The target was a bacterial pentapeptide repeat-containing protein.

Target sequence: MQSLIPLLTTILSGHQEWFKTKGNSGVFADLSKENLEEGNFENSVLVEANFQGSNLNKSNFKNSDLRGANFHDACLTKAQFQNCNLEESDLMWANLKGAILDNASLKNAYLHGADLRETNITKDQIKFAYTNEDTLLPNCISNKEKT

Starting binder sequence: MTEAERAETKAQIKAKDRRFLSLPWEYHKQKRHLEQDYEDLGEEGGSLEDFEAAYQAALAKTNPILAEMAELEKQMAELKALLQ

The two are predicted to dock like this:
Amino acid sequence: MQSLIPLLTTILSGHQEWFKTKGNSGVFADLSKENLEEGNFENSVLVEANFQGSNLNKSNFKNSDLRGANFHDACLTKAQFQNCNLEESDLMWANLKGAILDNASLKNAYLHGADLRETNITKDQIKFAYTNEDTLLPNCISNKEKT
Amino acid sequence: MTEAERAETKAQIKAKDRRFLSLPWEYHKQKRHLEQDYEDLGEEGGSLEDFEAAYQAALAKTNPILAEMAELEKQMAELKALLQ
């Protein structure tokens, strides 16, 4: 499967137009099950974009709007999410090990089964997200404090 | 039931449970779209017929989600009964 990395600028421009025009123009970004390792998505409008099952290890999402984006089953190890809006996103069963989440909003994000070990996620970020017993939290955050 | 049959049944339960847990996210997405449609129609001066059409389009998307949740609960209960 050929990587879409060389096409990202076009894909991102199309998605931004799709979102801005409510689907009247542009092209919805369906990047599911793609190899996008180390992809550059910095400063992007990716609202509701589909990354389901994709390899996004070490990708750069810094300063992006990811509200409602679908990362279900995605590989996101060491991905950069600094200053992202991940509200209402699907991160269920995503591998986020080592991801950087400084100042990211996870309000109403779905984290069931997500692997958040070795992240810098804070208690305040988890407080408003949805987790379950399969969510793997970093050692600095005790499950006992979540009652 | 053989050990292989038990393992397959457990795998099916797990897959259905993961789908079931994902459906609220899909449902909420459709509600968010309807809320945006209503906001747009309010700004554009939409008719009652326009609001009704938006609501019916949203139901056409949310009713199947709710039906799938109910069916998955039934199927998981049946599969769990096989493991007793």
């Amino acid at each position: 499967m050929q990587s879409l990395i060389p096409l990202l600028t076009t894909i991102l421009s199309g998605h931004q137009e799709w979102f801005k025009t409510k689907g009247n123009s542009g092209v919805f970004a369906d990047l599911s099950k793609e190899n996008l390792e180390e992809g550059n998505f910095e400063n992007s409008v990716l609202v509701e974009a589909n990354f389901q099952g994709s390899n996004l290890n070490k990708s750069n999402f810094k300063n992006s709007d990811l509200r409602g984006a679908n990362f279900h089953d995605a590989c996101l190890t060491k991905a950069q999410f600094q200053n992202c809006n991940l509200e209402e996103s699907d991160l269920m069963w995503a591998n986020l090990k080592g991801a950087i989440l400084d100042n990211a909003s996870l309000k109403n994000a779905y984290l069931h089964g997500a692997d958040l070990r070795e992240t810098n996620i804070t208690k305040d970020q988890i407080k408003f997200a949805y987790t379950n017993e399969d969510t793997l939290l970093p050692n600095c955050i005790s499950n006992k404090e979540k009652t | 039931m053989t050990e292989a049959e038990r393992a397959e049944t457990k795998a099916q339960i797990k897959a259905k449970d993961r789908r079931f847990l994902s459906l609220p996210w899909e449902y909420h997405k459709q509600k968010r779209h309807l809320e945006q449609d209503y906001e747009d129609l309010g700004e554009e001066g939409g008719s009652l017929e326009d609001f009704e059409a938006a609501y019916q389009a949203a139901l056409a998307k949310t009713n199947p989600i709710l039906a799938e949740m109910a069916e998955l609960e039934k199927q998981m209960a049946e599969l769990k009964a096989l493991l007793q």

All structures and changes in binding were computed predictions, not measurements.

## Design 1

L21→F with R32→K ranked far lower than the starting binder, which remained the working design. In the binder's first helix, L21 had rested against target W93, and R32 had formed salt bridges with target E48 and E88. Lysine kept the charge but lacked arginine's broad guanidinium group. The variant could not be placed reliably, leaving each edit's share unknown.

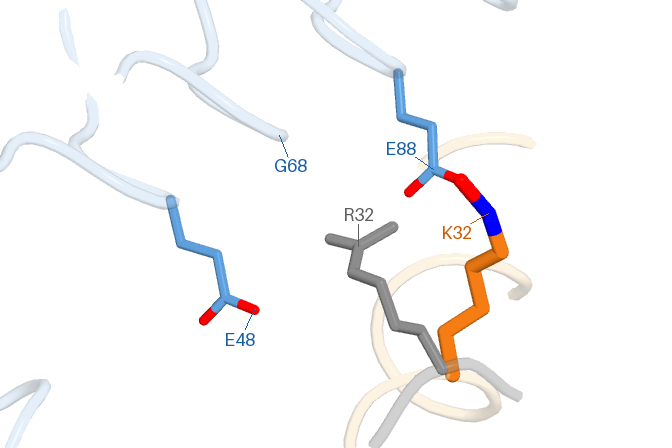
Binder edit R32→K near target E48 and E88, with the old side chain gray, the new one orange and target residues blue. Here and below, any dashes link polar atoms that lie close in one sampled model; the discussion ignores those that don't recur across predictions.

## Design 2

Combining R18→D and W25→M lowered the ranking sharply. Binder R18 had paired with target D73 and lain against W93, while binder W25 had contacted target N70, S89, D90 and Y110 and hydrogen-bonded to the E88 backbone. No dependable complex emerged, but aspartate plausibly repelled D73, and methionine offered neither tryptophan's flat ring nor its side-chain hydrogen-bond donor.

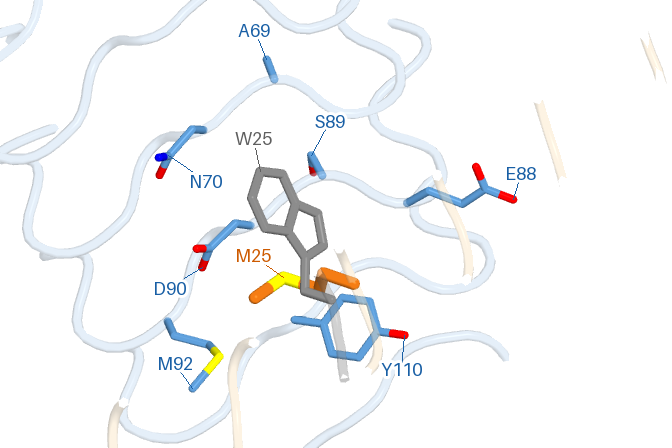
Binder edit W25→M among target N70, E88, S89, D90 and Y110.

## Design 3

With L21→I and S22→E, the binder ranked lower. Its residue 21 moved from target W93 to M92 and H112. Binder S22 had only grazed target H72 and M92, whereas E22 lay against both and hydrogen-bonded to H72. These added contacts did not explain the decline, and neither edit was kept.

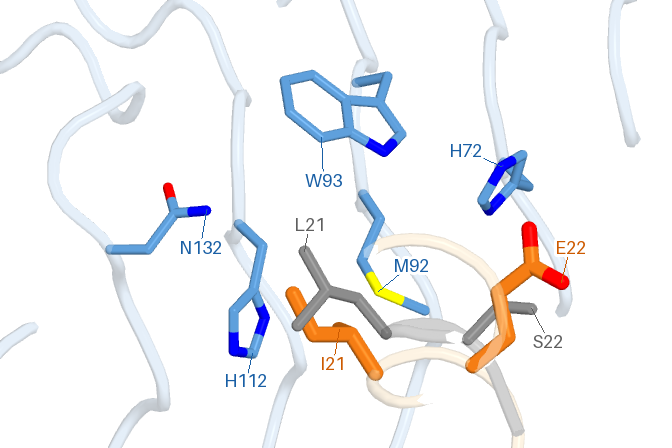
Binder edits L21→I and S22→E beside target H72, M92, W93 and H112.

## Design 4

The pair R18→Q and L21→T ranked much lower than the working design. Both original side chains had touched target W93, and their replacements could not be located with confidence. Neutral glutamine could not preserve the salt bridge to target D73, a possible cause, though the smaller, more polar threonine may also have contributed.

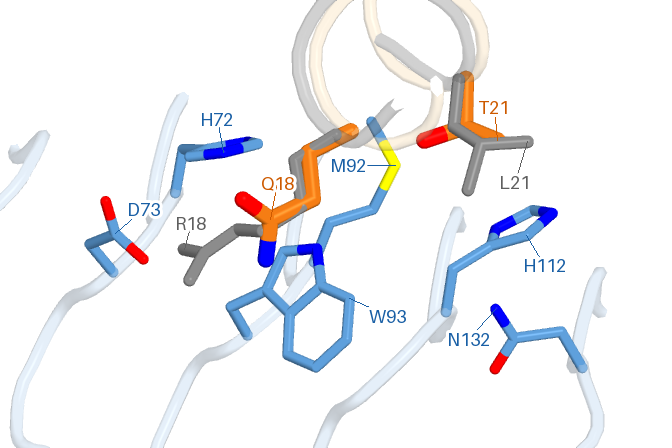
Binder edits R18→Q and L21→T near target D73, M92 and W93.

## Design 5

R18→K and H28→R together ranked far lower, with no reliable binding geometry. Binder H28 had made no persistent target contact. Since lysine retained the positive charge, the target's D73 and W93 may have favored arginine's flat, hydrogen-bonding tip in particular, but harm from the new arginine at binder position 28 could not be excluded.

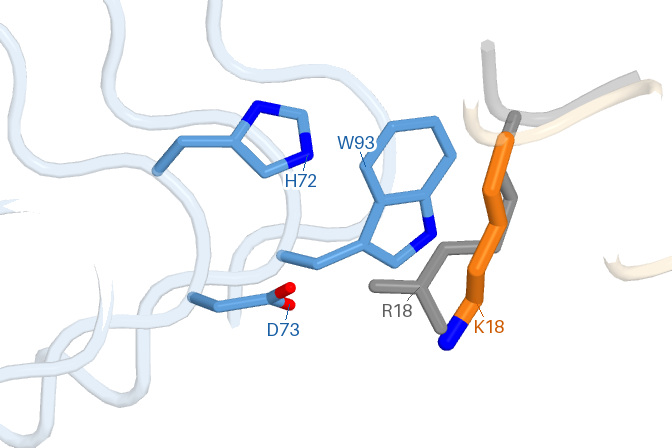
Binder edit R18→K, superimposed on the working design's pose, beside target D73 and W93.

## Design 6

A much lower ranking followed R18→L and R32→M, and the binder's placement became uncertain. Both replacements were hydrophobic and uncharged, unable to reproduce the salt bridges from binder R18 to target D73 or from binder R32 to target E48 and E88. Leaving these acidic groups without partners probably contributed.

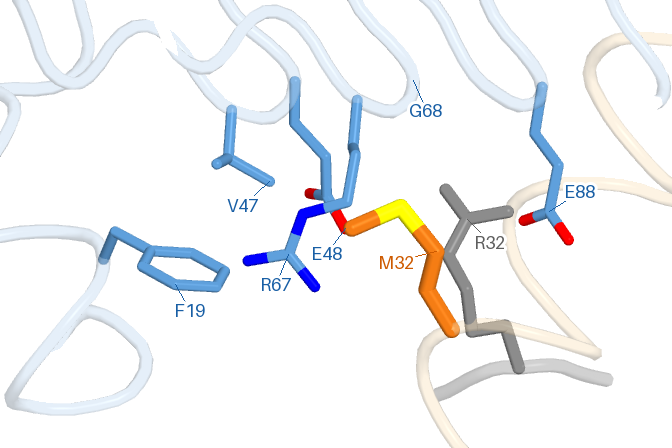
Binder edit R32→M near target E48, R67 and E88.

## Design 7

The binder carrying R18→L and H33→N ranked far lower and had no trustworthy pose. Leucine again removed the charge facing target D73. Binder H33 had leaned on target E48 and hydrogen-bonded to it, an arrangement the smaller asparagine may have failed to maintain. The two effects could not be separated.

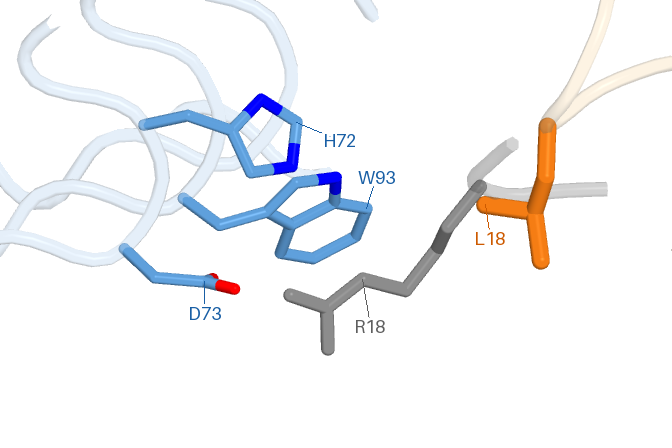
Binder edit R18→L beside target H72, D73 and W93.

## Design 8

L21→W with G42→S ranked much lower. Binder L21 had contacted target W93, whereas binder G42 had no lasting partner on the target. Without a credible model of the new complex, the contacts could not show whether the tryptophan, the loss of a flexible glycine or their combination was responsible.

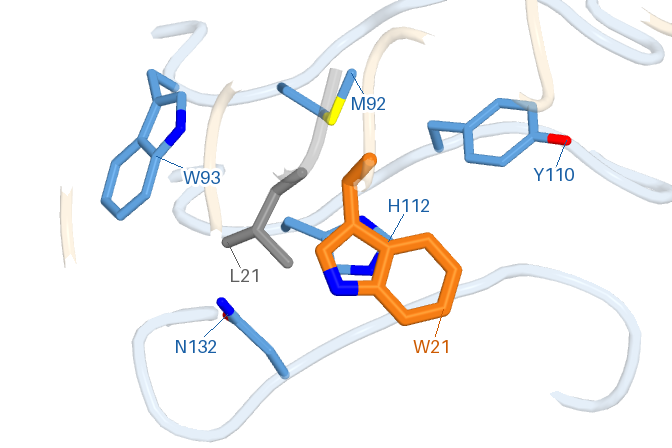
Binder edit L21→W among target M92, W93, Y110 and H112.

## Design 9

After R18→I and Q36→V, the ranking was far lower and the bound arrangement unresolved. Binder Q36 had only brushed target K22, so losing the salt bridge between binder R18 and target D73 seemed the likelier cause. Both replacements were also β-branched, a shape generally less favorable in helices.

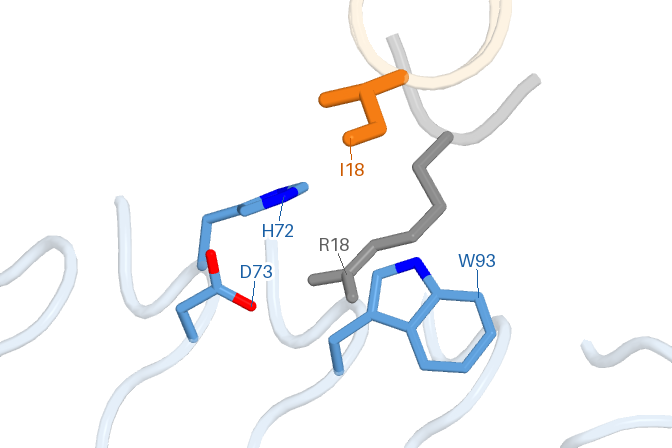
Binder edit R18→I near target H72, D73 and W93.

## Design 10

Introducing W25→Q and D40→Y left the binder ranked far lower, without a convincing placement. Glutamine could donate hydrogen bonds but was unlikely to cover the target surface around D90 and Y110 as tryptophan had. Tyrosine, meanwhile, lacked the charge that had paired binder D40 with target K22. Either loss could have mattered.

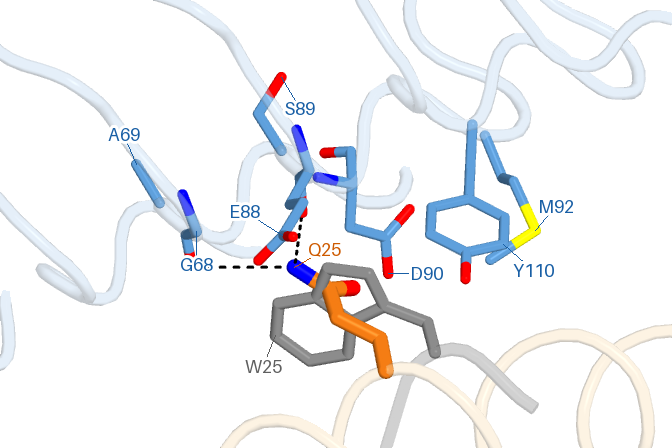
Binder edit W25→Q beside target E88, S89, D90 and Y110.

## Design 11

R18→M plus L21→I ranked much lower, and the new contacts could not be assigned reliably. Both original residues had lain against target W93. Methionine offered a long, flexible chain but no charge for target D73, consistent with binder position 18 needing more than nonpolar contact, although the edit was not isolated.

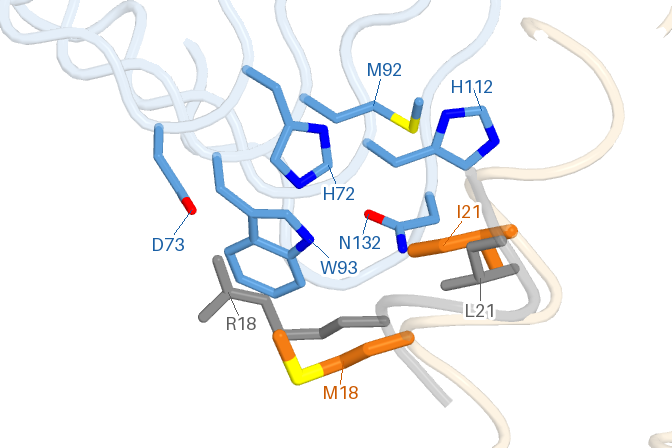
Binder edits R18→M and L21→I near target D73, M92, W93 and H112.

## Design 12

P24→I together with W25→V ranked lower, so the starting binder was still the working design. Binder I24 lost proline's faint contact with target Y110. Binder V25 still touched target D90 and Y110 but gave up N70, S89 and the hydrogen bond to the E88 backbone. Elsewhere, binder L21 reached target M92 and binder H28 hydrogen-bonded to target Y110, apparently without making up the loss.

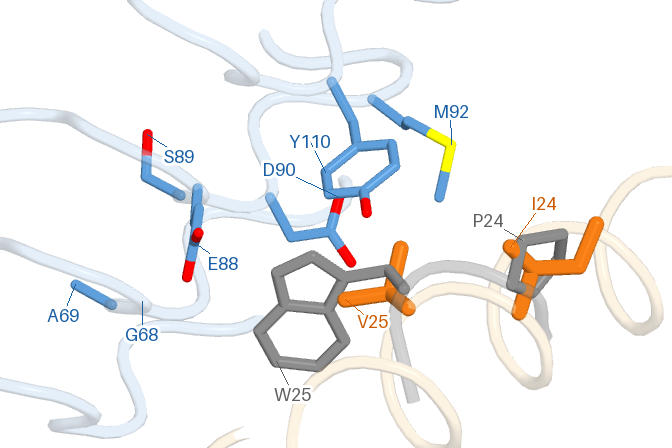
Binder edits P24→I and W25→V beside target E88, S89, D90 and Y110.

## Design 13

With L21→I and P24→D, the binder ranked higher and became the working design. Its residue 21 exchanged target W93 for M92, Y110 and H112. Where proline had scarcely reached target Y110, binder D24 lay against it and formed a hydrogen bond, a natural pairing for a carboxylate and a tyrosine hydroxyl. The gain came although binder R32 lost its salt bridge to target E48.

L21→I had also appeared in designs 3 and 11, which ranked lower. This suggested a role for D24 or for the combination, but neither edit was tested alone.

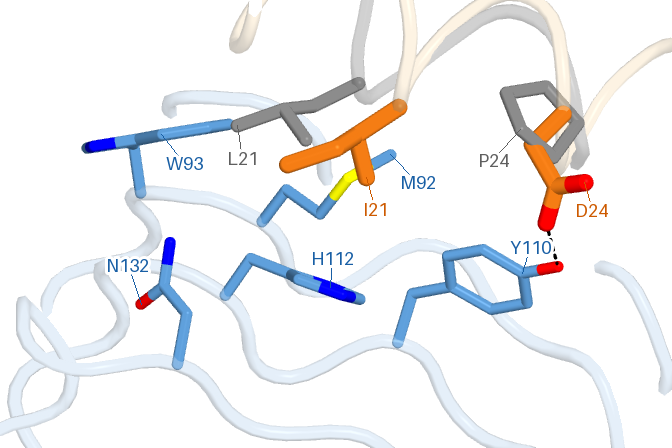
Binder edits L21→I and P24→D among target M92, W93, Y110 and H112.

## Design 14

R18→Q and W25→F ranked far lower than the new working design and were discarded. Binder Q18 lost the salt bridge to target D73 and only skimmed W93. Binder F25 kept target S89, D90 and Y110 but lost N70, M92 and the hydrogen bond to the E88 backbone, consistent with a smaller ring lacking the indole NH. New backbone hydrogen bonds from binder residues 24 and 25 to target Y110, and a restored bridge from binder R32 to target E48, evidently did not compensate.

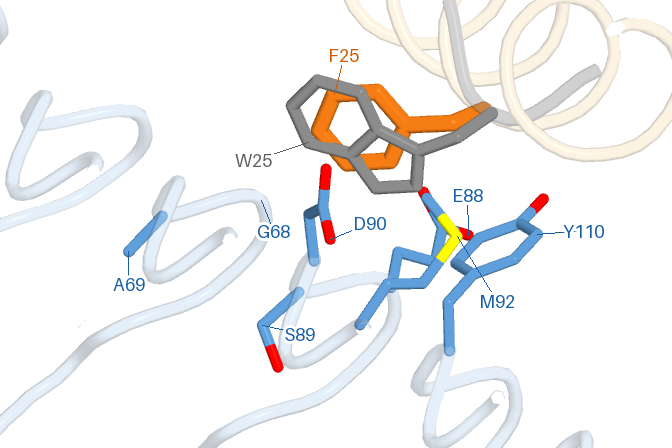
Binder edit W25→F near target E88, S89, D90, M92 and Y110.

## Design 15

The pair I21→W and H28→Q ranked higher, and both edits entered the working design. Binder W21 kept target M92 and H112 but no longer contacted Y110, which binder residue 28 touched only lightly before and after. The broad indole may have fitted well against methionine and histidine, though the contacts alone did not explain the gain. Tryptophan at this position had accompanied a steep fall in design 8, suggesting that the other edits present mattered.

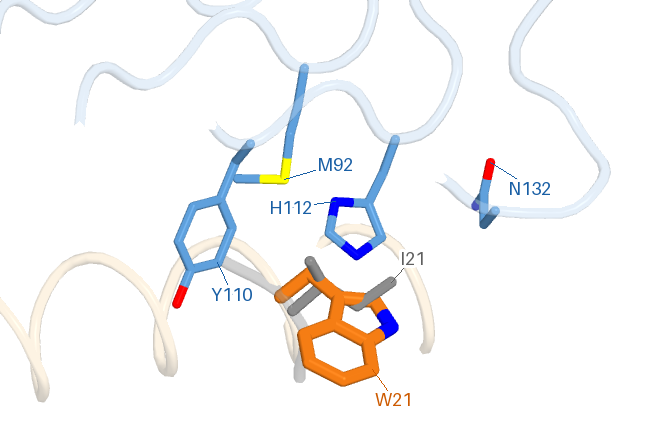
Binder edit I21→W beside target M92, Y110 and H112.

## Design 16

K14→M with D24→Y ranked lower, and neither was retained. In the working design, binder K14 formed a salt bridge with target D134, whereas methionine found no stable contact. Binder Y24 still rested on target Y110 but lacked aspartate's hydrogen bond. Each edit thus removed a polar interaction, and either could have caused the decline.

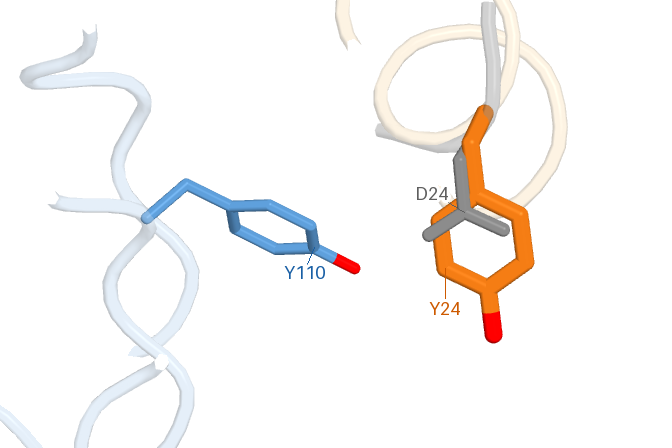
Binder edit D24→Y beside target Y110.

## Final design and target preferences

Design 15 was the best overall and ranked far higher than the starting binder, with a confidently predicted interface. It carried L21→W (by way of isoleucine), P24→D and H28→Q.

Final binder sequence: MTEAERAETKAQIKAKDRRFWSLDWEYQKQKRHLEQDYEDLGEEGGSLEDFEAAYQAALAKTNPILAEMAELEKQMAELKALLQ

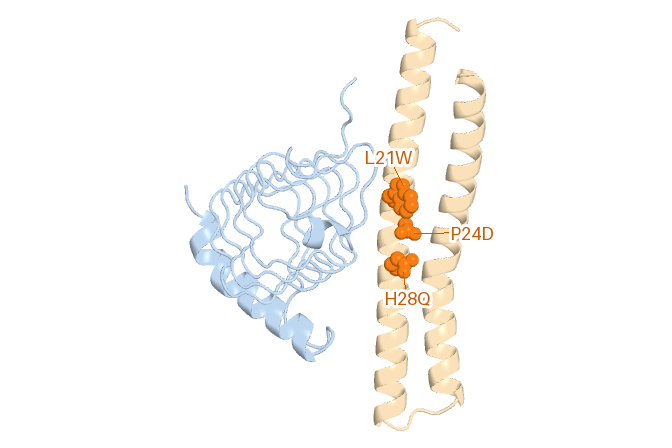
The final complex, with the target pale blue, the binder pale orange and side chains differing from the start as orange spheres.

The predictions favored a single binder helix laid across the target's loops, with arginine at position 18 against target D73 and W93, and tryptophan at 25 covering target G68, N70, S89, D90 and Y110 while hydrogen-bonding to the E88 backbone. Between them, the best design placed a large aromatic at 21 against target M92 and H112, and a short hydrogen-bond acceptor at 24 against target Y110. Complementary polar groups flanked this center: binder K14, R32 and D40 formed salt bridges with target D134, E88 and K22, respectively, and binder H33 hydrogen-bonded to target E48.

Because edits always came in pairs, the preferences at single positions remained inferences. The predictions consistently disfavored designs that replaced binder R18 or W25, even with similar residues such as lysine or phenylalanine, and designs that replaced the flanking polar partners.